# A minibinder against peptide deformylase

The target was peptide deformylase from Bacillota.

Target sequence: MAVRMIRKDGDPILREKARDVKEVDDTITRLLDDMLETMEAARGVGLAAPQVGISKSIAVVKIDDEVYELINPVLLKAEGEEVDVEGCLSFPGLYGEVARATSIEVAFLNRKGEKVKIKASGFLARAMQHEMDHLNGVLFVDKVLKYVKE

Starting binder: MEEDELTEEEREMLERAEKFYEYARKYRGKFSDTELYDYARKLYRVLRRKGGRNRRIFRIFLELLELFQI

Computed backbone of the complex, before any changes:
Amino acid sequence: MAVRMIRKDGDPILREKARDVKEVDDTITRLLDDMLETMEAARGVGLAAPQVGISKSIAVVKIDDEVYELINPVLLKAEGEEVDVEGCLSFPGLYGEVARATSIEVAFLNRKGEKVKIKASGFLARAMQHEMDHLNGVLFVDKVLKYVKE
Amino acid sequence: MEEDELTEEEREMLERAEKFYEYARKYRGKFSDTELYDYARKLYRVLRRKGGRNRRIFRIFLELLELFQI
Repeated sequence: MAVRMIRKDGDPILREKARDVKEVDDTITRLLDDMLETMEAARGVGLAAPQVGISKSIAVVKIDDEVYELINPVLLKAEGEEVDVEGCLSFPGLYGEVARATSIEVAFLNRKGEKVKIKASGFLARAMQHEMDHLNGVLFVDKVLKYVKE
Repeated sequence: MEEDELTEEEREMLERAEKFYEYARKYRGKFSDTELYDYARKLYRVLRRKGGRNRRIFRIFLELLELFQI
């Protein structure tokens, strides 16, 4: 496992649409391990592969000691709306209000290549929507309604 | 001059947030991520209403936010 460099605003990879993973192999599982270590070292709760320089449809989220490894995630359903503050590891020190669905249903592959479907709500739902946006070259600054200022 | 006042609920939340801040700095692994996020949301709502006038709340809010970057 290795900590990877987190790409920051201005890096063109953050604006690319990530490519789908065709097969979950050792390269993919090593990437997942590195992303989790990178995310934890940076004290984040979510990280997308483009943020570590890899244009693949992979994200990780860890909330309440539950780890979610999202390979080729697809948003199946989204309900509700809530505006709350978000930050991003690619935009250090920048925070803003973003509207997200309060409840979502997501399908993805796990590290074994198995299809998984879950329902997420609240903070977990927000984090997953934020990370899935990264996989489409969409950054939270595109959706900020109001920036946090003193 | 008109003065914004904290509601009873906001005052209680500030007191809890200060307690959590002191505890979180000392025992970082003791809070659930969801619980800390909920306190950050409540602090932000106070800040939004006050326009950032309470520097103590703003400082606590920023320190909490560094735990939840997504």

Every structure and effect on binding here came from a prediction model, so each is a plausible guess rather than a measurement.

## The binder's helices and C-terminal tail

The first variant combined Y37E in binder helix 2 with E66L in helix 3, and was predicted to weaken binding. It traded an aromatic ring for a carboxylate at one site and a carboxylate for a hydrophobic side chain at the other. Neither it nor the starting design could be placed reliably on the target, so no contacts explained the loss.

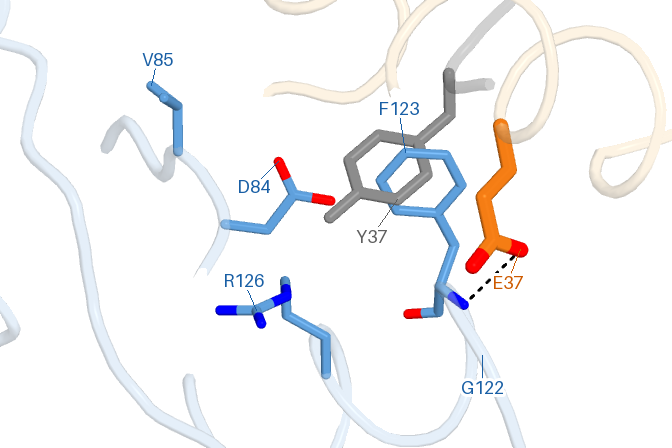
Y37E is shown near target D84, F123 and R126, with the old side chain in gray, the new one in orange and target residues in blue. Dashes in these pictures mark polar contacts in a single prediction; the text goes by what most predictions agree on, which may be fewer bonds.

F61Y and E66N, both in helix 3, left predicted binding about the same. Adding a hydroxyl and removing a charge gave no clearer idea of where the binder sat, and the starting design remained the current lead.

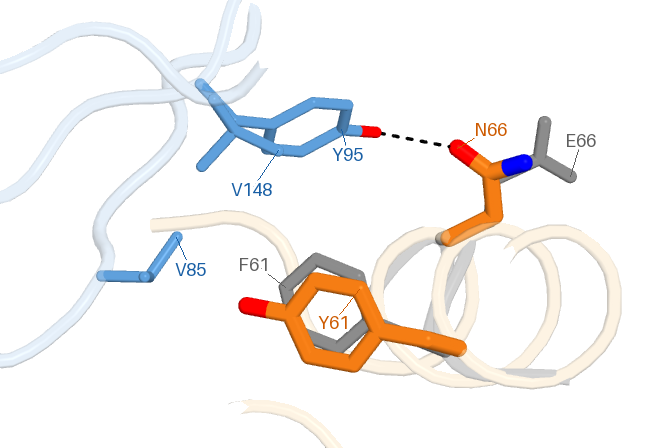
F61Y and E66N are shown with target V85, Y95 and V148.

In the C-terminal tail, F68Y with I70A was predicted to be harmless but no help. The binding mode stayed unresolved with the more polar ring and smaller last residue, and neither replacement was kept.

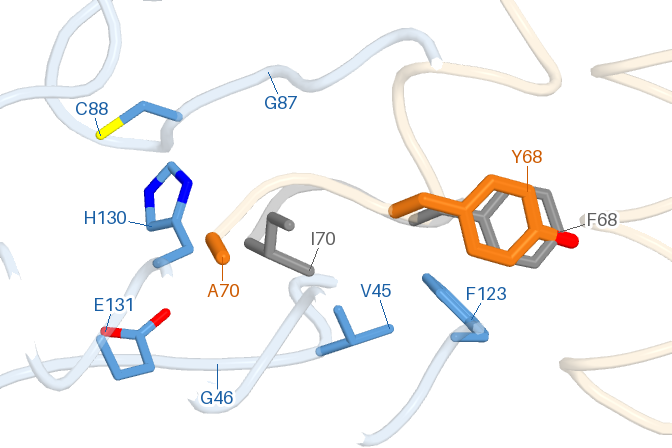
I70A and F68Y are shown with target V45, F123 and H130.

The next variant paired G52S, in the loop before helix 3, with I70L, and was predicted to strengthen binding. The binder now had a well-defined position. Its L70 nestled against target E86, A127 and H130, while its backbone hydrogen-bonded to H130 and to the main chain of target G87 and L89. Binder S52 lay against target E150.

Leucine branches farther from the backbone than isoleucine, which may have let it enter this pocket while the main chains paired. S52 could also have contributed, and both replacements went into the current lead.

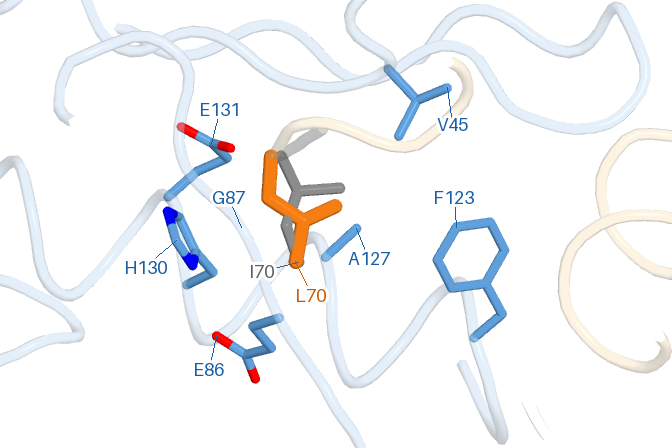
I70L is shown among target E86, G87, A127 and H130.

## Helix 2 and the surface around target F123

D33I and L47W, at opposite ends of helix 2, made predicted binding much stronger. Binder D33 had touched target I63 and hydrogen-bonded with target D64, but at the price of holding two carboxylates close together. I33 kept a hydrogen bond from its backbone to D64, removed the repulsion, and spread across the hydrophobic side chains of target V45, I63 and F123. At the other end, W47 reached target K149, where L47 had made no lasting contact.

Elsewhere, binder Y37 switched its hydrogen bond from target R126 to D84, and binder L70 lost its bond to target H130. Both replacements made chemical sense, though their shares of the gain could not be separated. Both were carried forward.

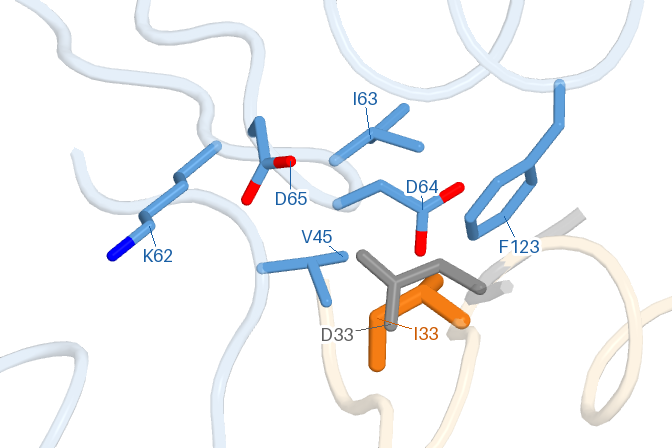
D33I is shown with target V45, I63, D64 and F123.

L65I with L67K, late in helix 3, was expected to hurt. Binder L65 had rested on target V85 and Y95, whereas I65 reached only Y95. L67 had leaned against target R43, and lysine put a positive charge beside that arginine. Binder R55 also lost its salt bridge to target E150. Poorer fit and repulsion were both plausible causes, and the variant was dropped.

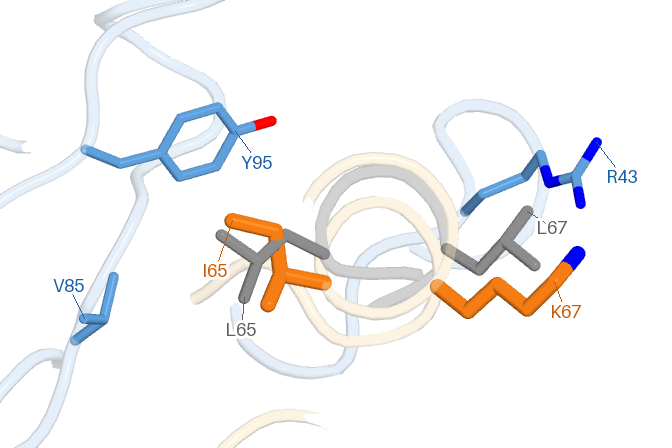
L65I and L67K are shown with target R43, V85 and Y95.

With W47Q and L70Y, the modelled interaction got much weaker. Q47 gave up the tryptophan's contact with target K149. Y70 kept the main-chain bond to target L89 and added contacts with target V45, G87 and R126, but binder I33 came away from target I63. The ring may have been too bulky for the pocket, in which case its extra contacts reflected crowding. The current lead stood.

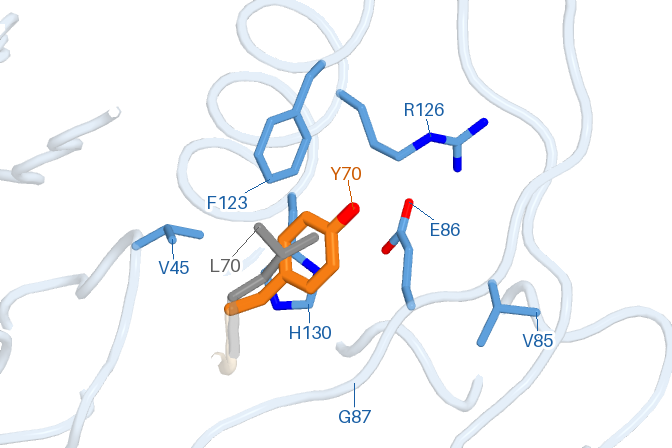
L70Y is shown with target V45, G87, F123, R126 and H130.

## The target loops around R43, V85 and E150

R28P, in the loop after helix 1, and R55F, in helix 3, together made no clear difference to predicted binding. Binder R28 had pressed against the like-charged target R43, which proline merely grazed. F55 still touched target E150 but could not form the arginine's salt bridge. A relieved repulsion may have offset a lost attraction, or neither mattered much. The pair was not adopted.

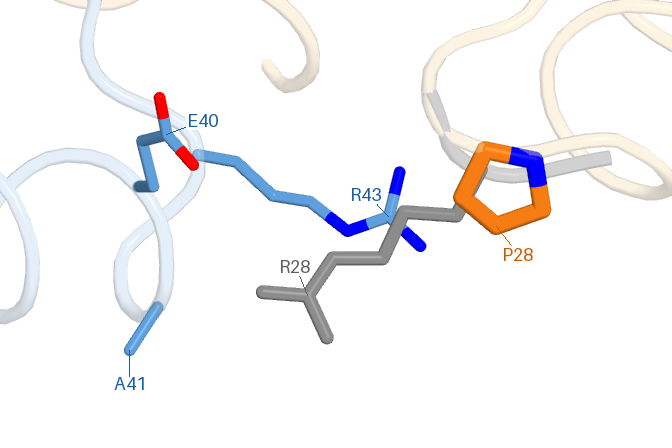
R28P is shown beside target E40, A41 and R43.

W47H with L65E was predicted to be very harmful. In the current lead, W47 met target K149 and L65 covered target V85 and Y95, but the variant had no dependable placement to compare. A carboxylate would probably suit that nonpolar patch poorly, although the smaller ring at binder position 47 could also have been responsible.

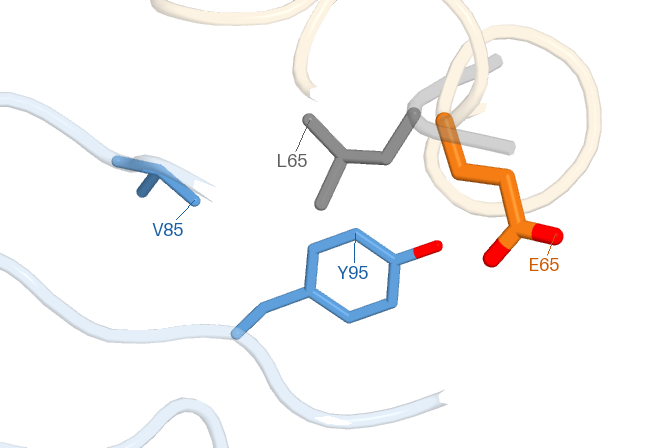
L65E is shown with target V85 and Y95.

Y44F in helix 2 and F61K in helix 3 were predicted to weaken binding sharply. Binder Y44 had sat among target V85, E97 and V148, hydrogen-bonding to E97, and binder F61 had also touched V85. Again the variant's position became uncertain. Phenylalanine lacks the hydroxyl for that bond, and lysine would bring charge to a hydrophobic contact, so either could have unsettled the interface.

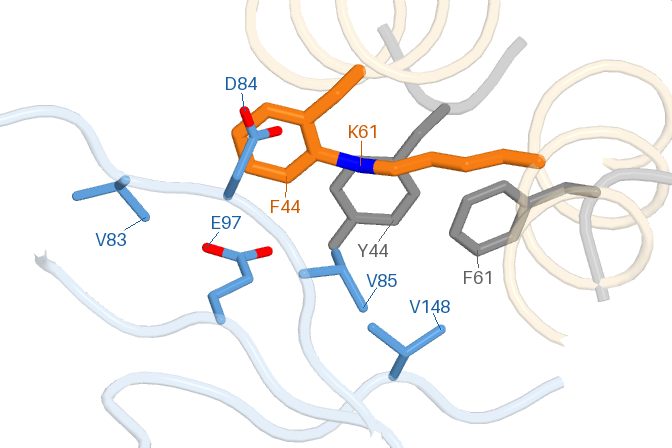
Y44F and F61K are shown with target V85, E97 and V148.

Predicted binding was weaker when two leucines were shortened, by L67A and L70V. A67 hardly reached target R43, against which the leucine had rested. V70 still met target F123, A127 and H130 and picked up V45, but lost target E86 and the main-chain bond to L89. Valine, like the original isoleucine, branches at the beta carbon. This fitted a preference for leucine's shape, though the alanine may have shared the blame.

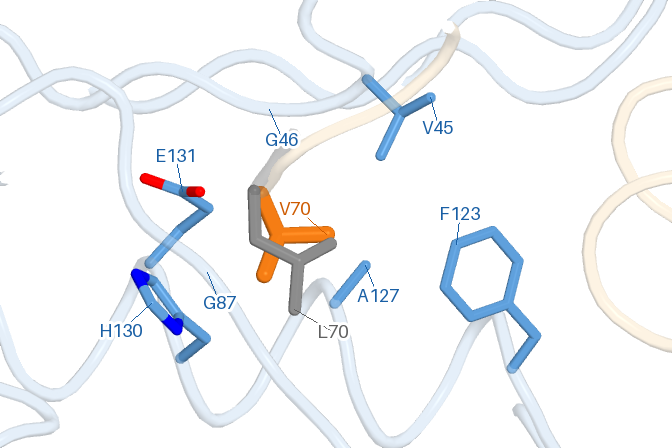
L70V is shown among target V45, F123, A127 and H130.

S32D, just before helix 2, together with L65F was predicted to be harmful. Binder S32 had only brushed target D64, and aspartate set a like charge next to it. F65 retained target V85 and Y95, but its neighbors shifted: binder F61 moved from V85 to target V148, and binder F58 lost target V148 and K149. The tail gained contacts, which apparently did not make up for the repulsion, the disturbed helix, or both.

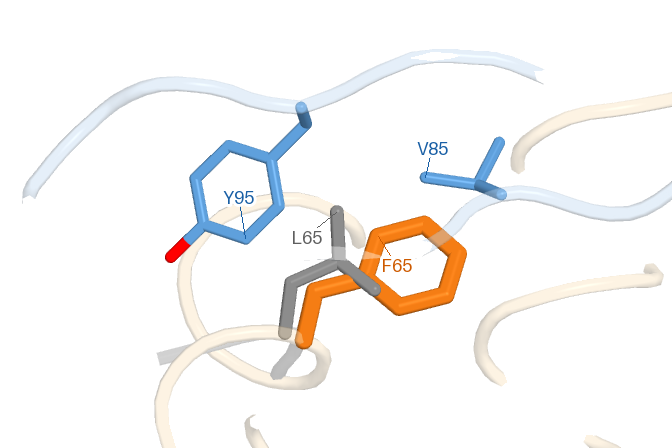
L65F is shown with target V85 and Y95.

F31H, in the loop before helix 2, and F58P, in helix 3, were expected to hurt badly. H31 lost only a marginal contact with target D64. F58, however, had lain along target V148, K149 and E150, and proline held none of them. Lacking an amide hydrogen, proline may also have distorted the helix. The changes reached helix 2, where I33 left target V45 and Y37 lost its hydrogen bond to target D84.

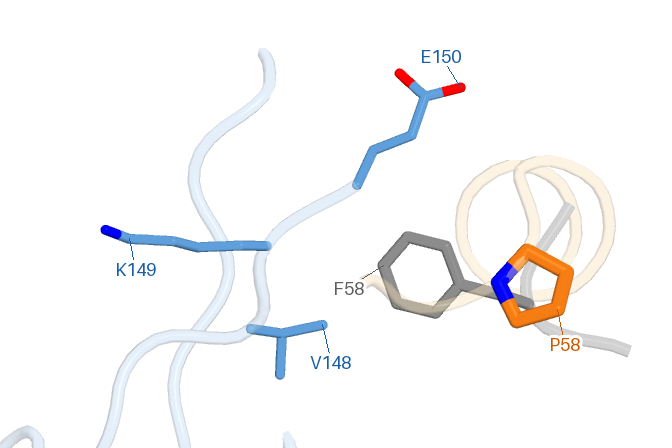
F58P is shown with target V148, K149 and E150.

A24E in helix 1, combined with R28K, made the modelled interaction weaker. A24 had been clear of the target, and E24 only skimmed target R43 without forming a salt bridge. K28 kept a positive charge against that arginine, just as R28 had. These contacts did not explain the loss, and the current lead was again unchanged.

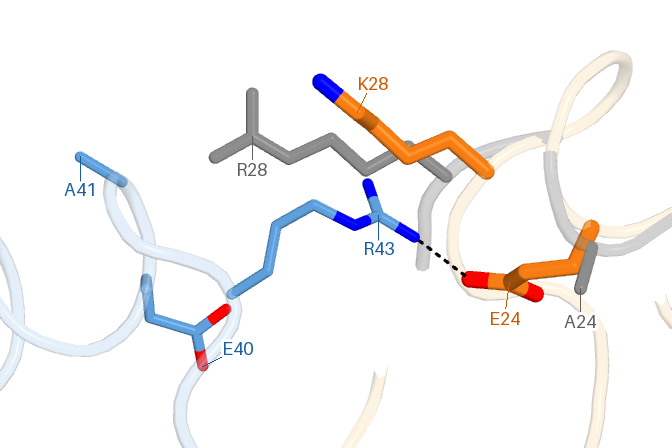
R28K and A24E are shown near target E40, A41 and R43.

## Helix 2 along target D84 and E97

R28P returned alongside Y37W, and this variant was predicted to be helpful. P28 stood clear of the target, ending the like-charge contact with target R43. Binder Y37 had touched target F123 and hydrogen-bonded to D84. Tryptophan gave up that bond but laid its broader ring against target D84, F123 and R126. Binder F68 gained contact with target V45, while binder R55 lost its salt bridge to target E150.

Because R28P had brought no gain with R55F, the tryptophan seemed the likelier cause, but neither was tested alone. Both joined the current lead.

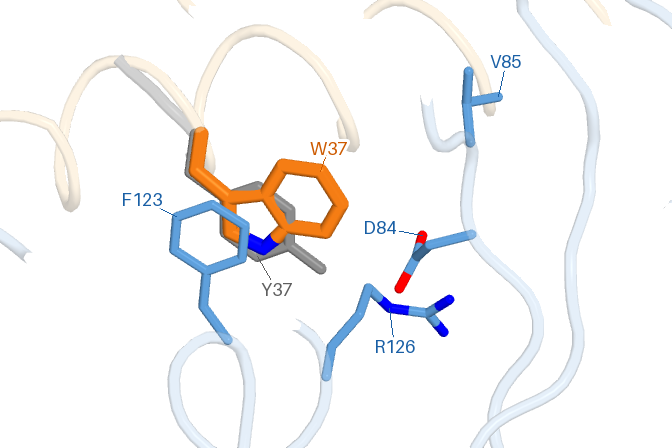
Y37W is shown with target D84, F123 and R126.

M13Q in helix 1 and R48K in helix 2 were predicted to be neutral. Binder position 13 had no lasting target contact with either side chain. K48 preserved the salt bridge to target E97 and avoided the arginine's approach to the positive target K146. Binder R55 regained its bridge to target E150, while binder R45 lost its own to target D84. These exchanges may have balanced, and the variant was not kept.

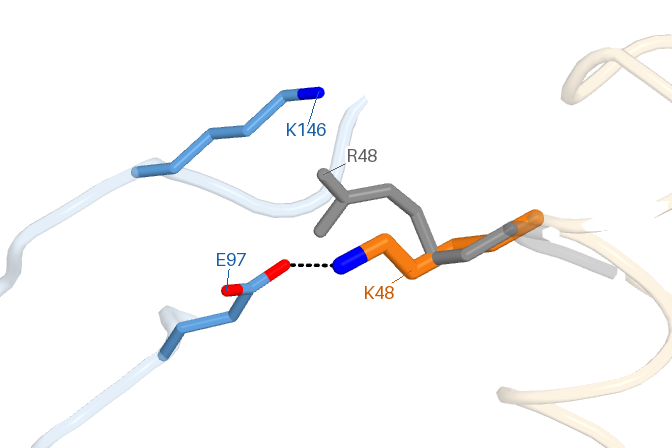
R48K is shown with target E97 and K146.

## The whole interface

The best design carried R28P, D33I, Y37W, L47W, G52S and I70L. Its predicted binding was far stronger than the starting design's, and its interface was modelled with confidence.

Final binder: MEEDELTEEEREMLERAEKFYEYARKYPGKFSITELWDYARKLYRVWRRKGSRNRRIFRIFLELLELFQL

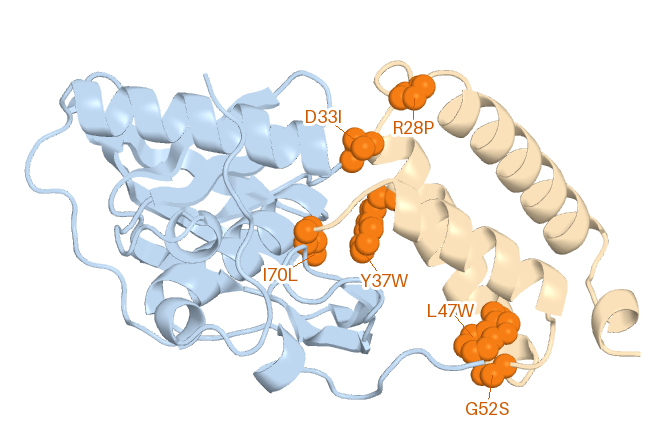
The final complex is shown with the target in pale blue, the binder in pale orange and side chains that differ from the start as orange spheres.

The predictions favored a tail that paired with the target's main chain, binder Q69 with target R43 and V45, and binder L70 with target L89. Leucine appeared the best fit for the pocket by target F123, A127 and H130, compared with smaller, beta-branched or aromatic residues. Since replacements always came in pairs, such preferences for single positions were inferences.

Along helix 2, the favored design had a hydrophobic residue at 33 for target V45, I63 and F123, and a broad aromatic ring at 37. A tyrosine at 44 hydrogen-bonded to target E97, and a tryptophan at 47 reached the target's C-terminus, finally at E150. Binder R41 and R45 complemented target E82 and D84, while either arginine or lysine at 48 paired with target E97. On helix 3, the hydrophobic F58, F61, L62 and L65 covered target V85, Y95 and the stretch from V148 to E150.

The predictions went against variants that put an acid beside target D64, added a positive charge beside target R43, or placed charge at binder positions 61 or 65. They also disfavored those that reshaped binder L65, shrank W47, removed the Y44 hydroxyl or put proline into helix 3.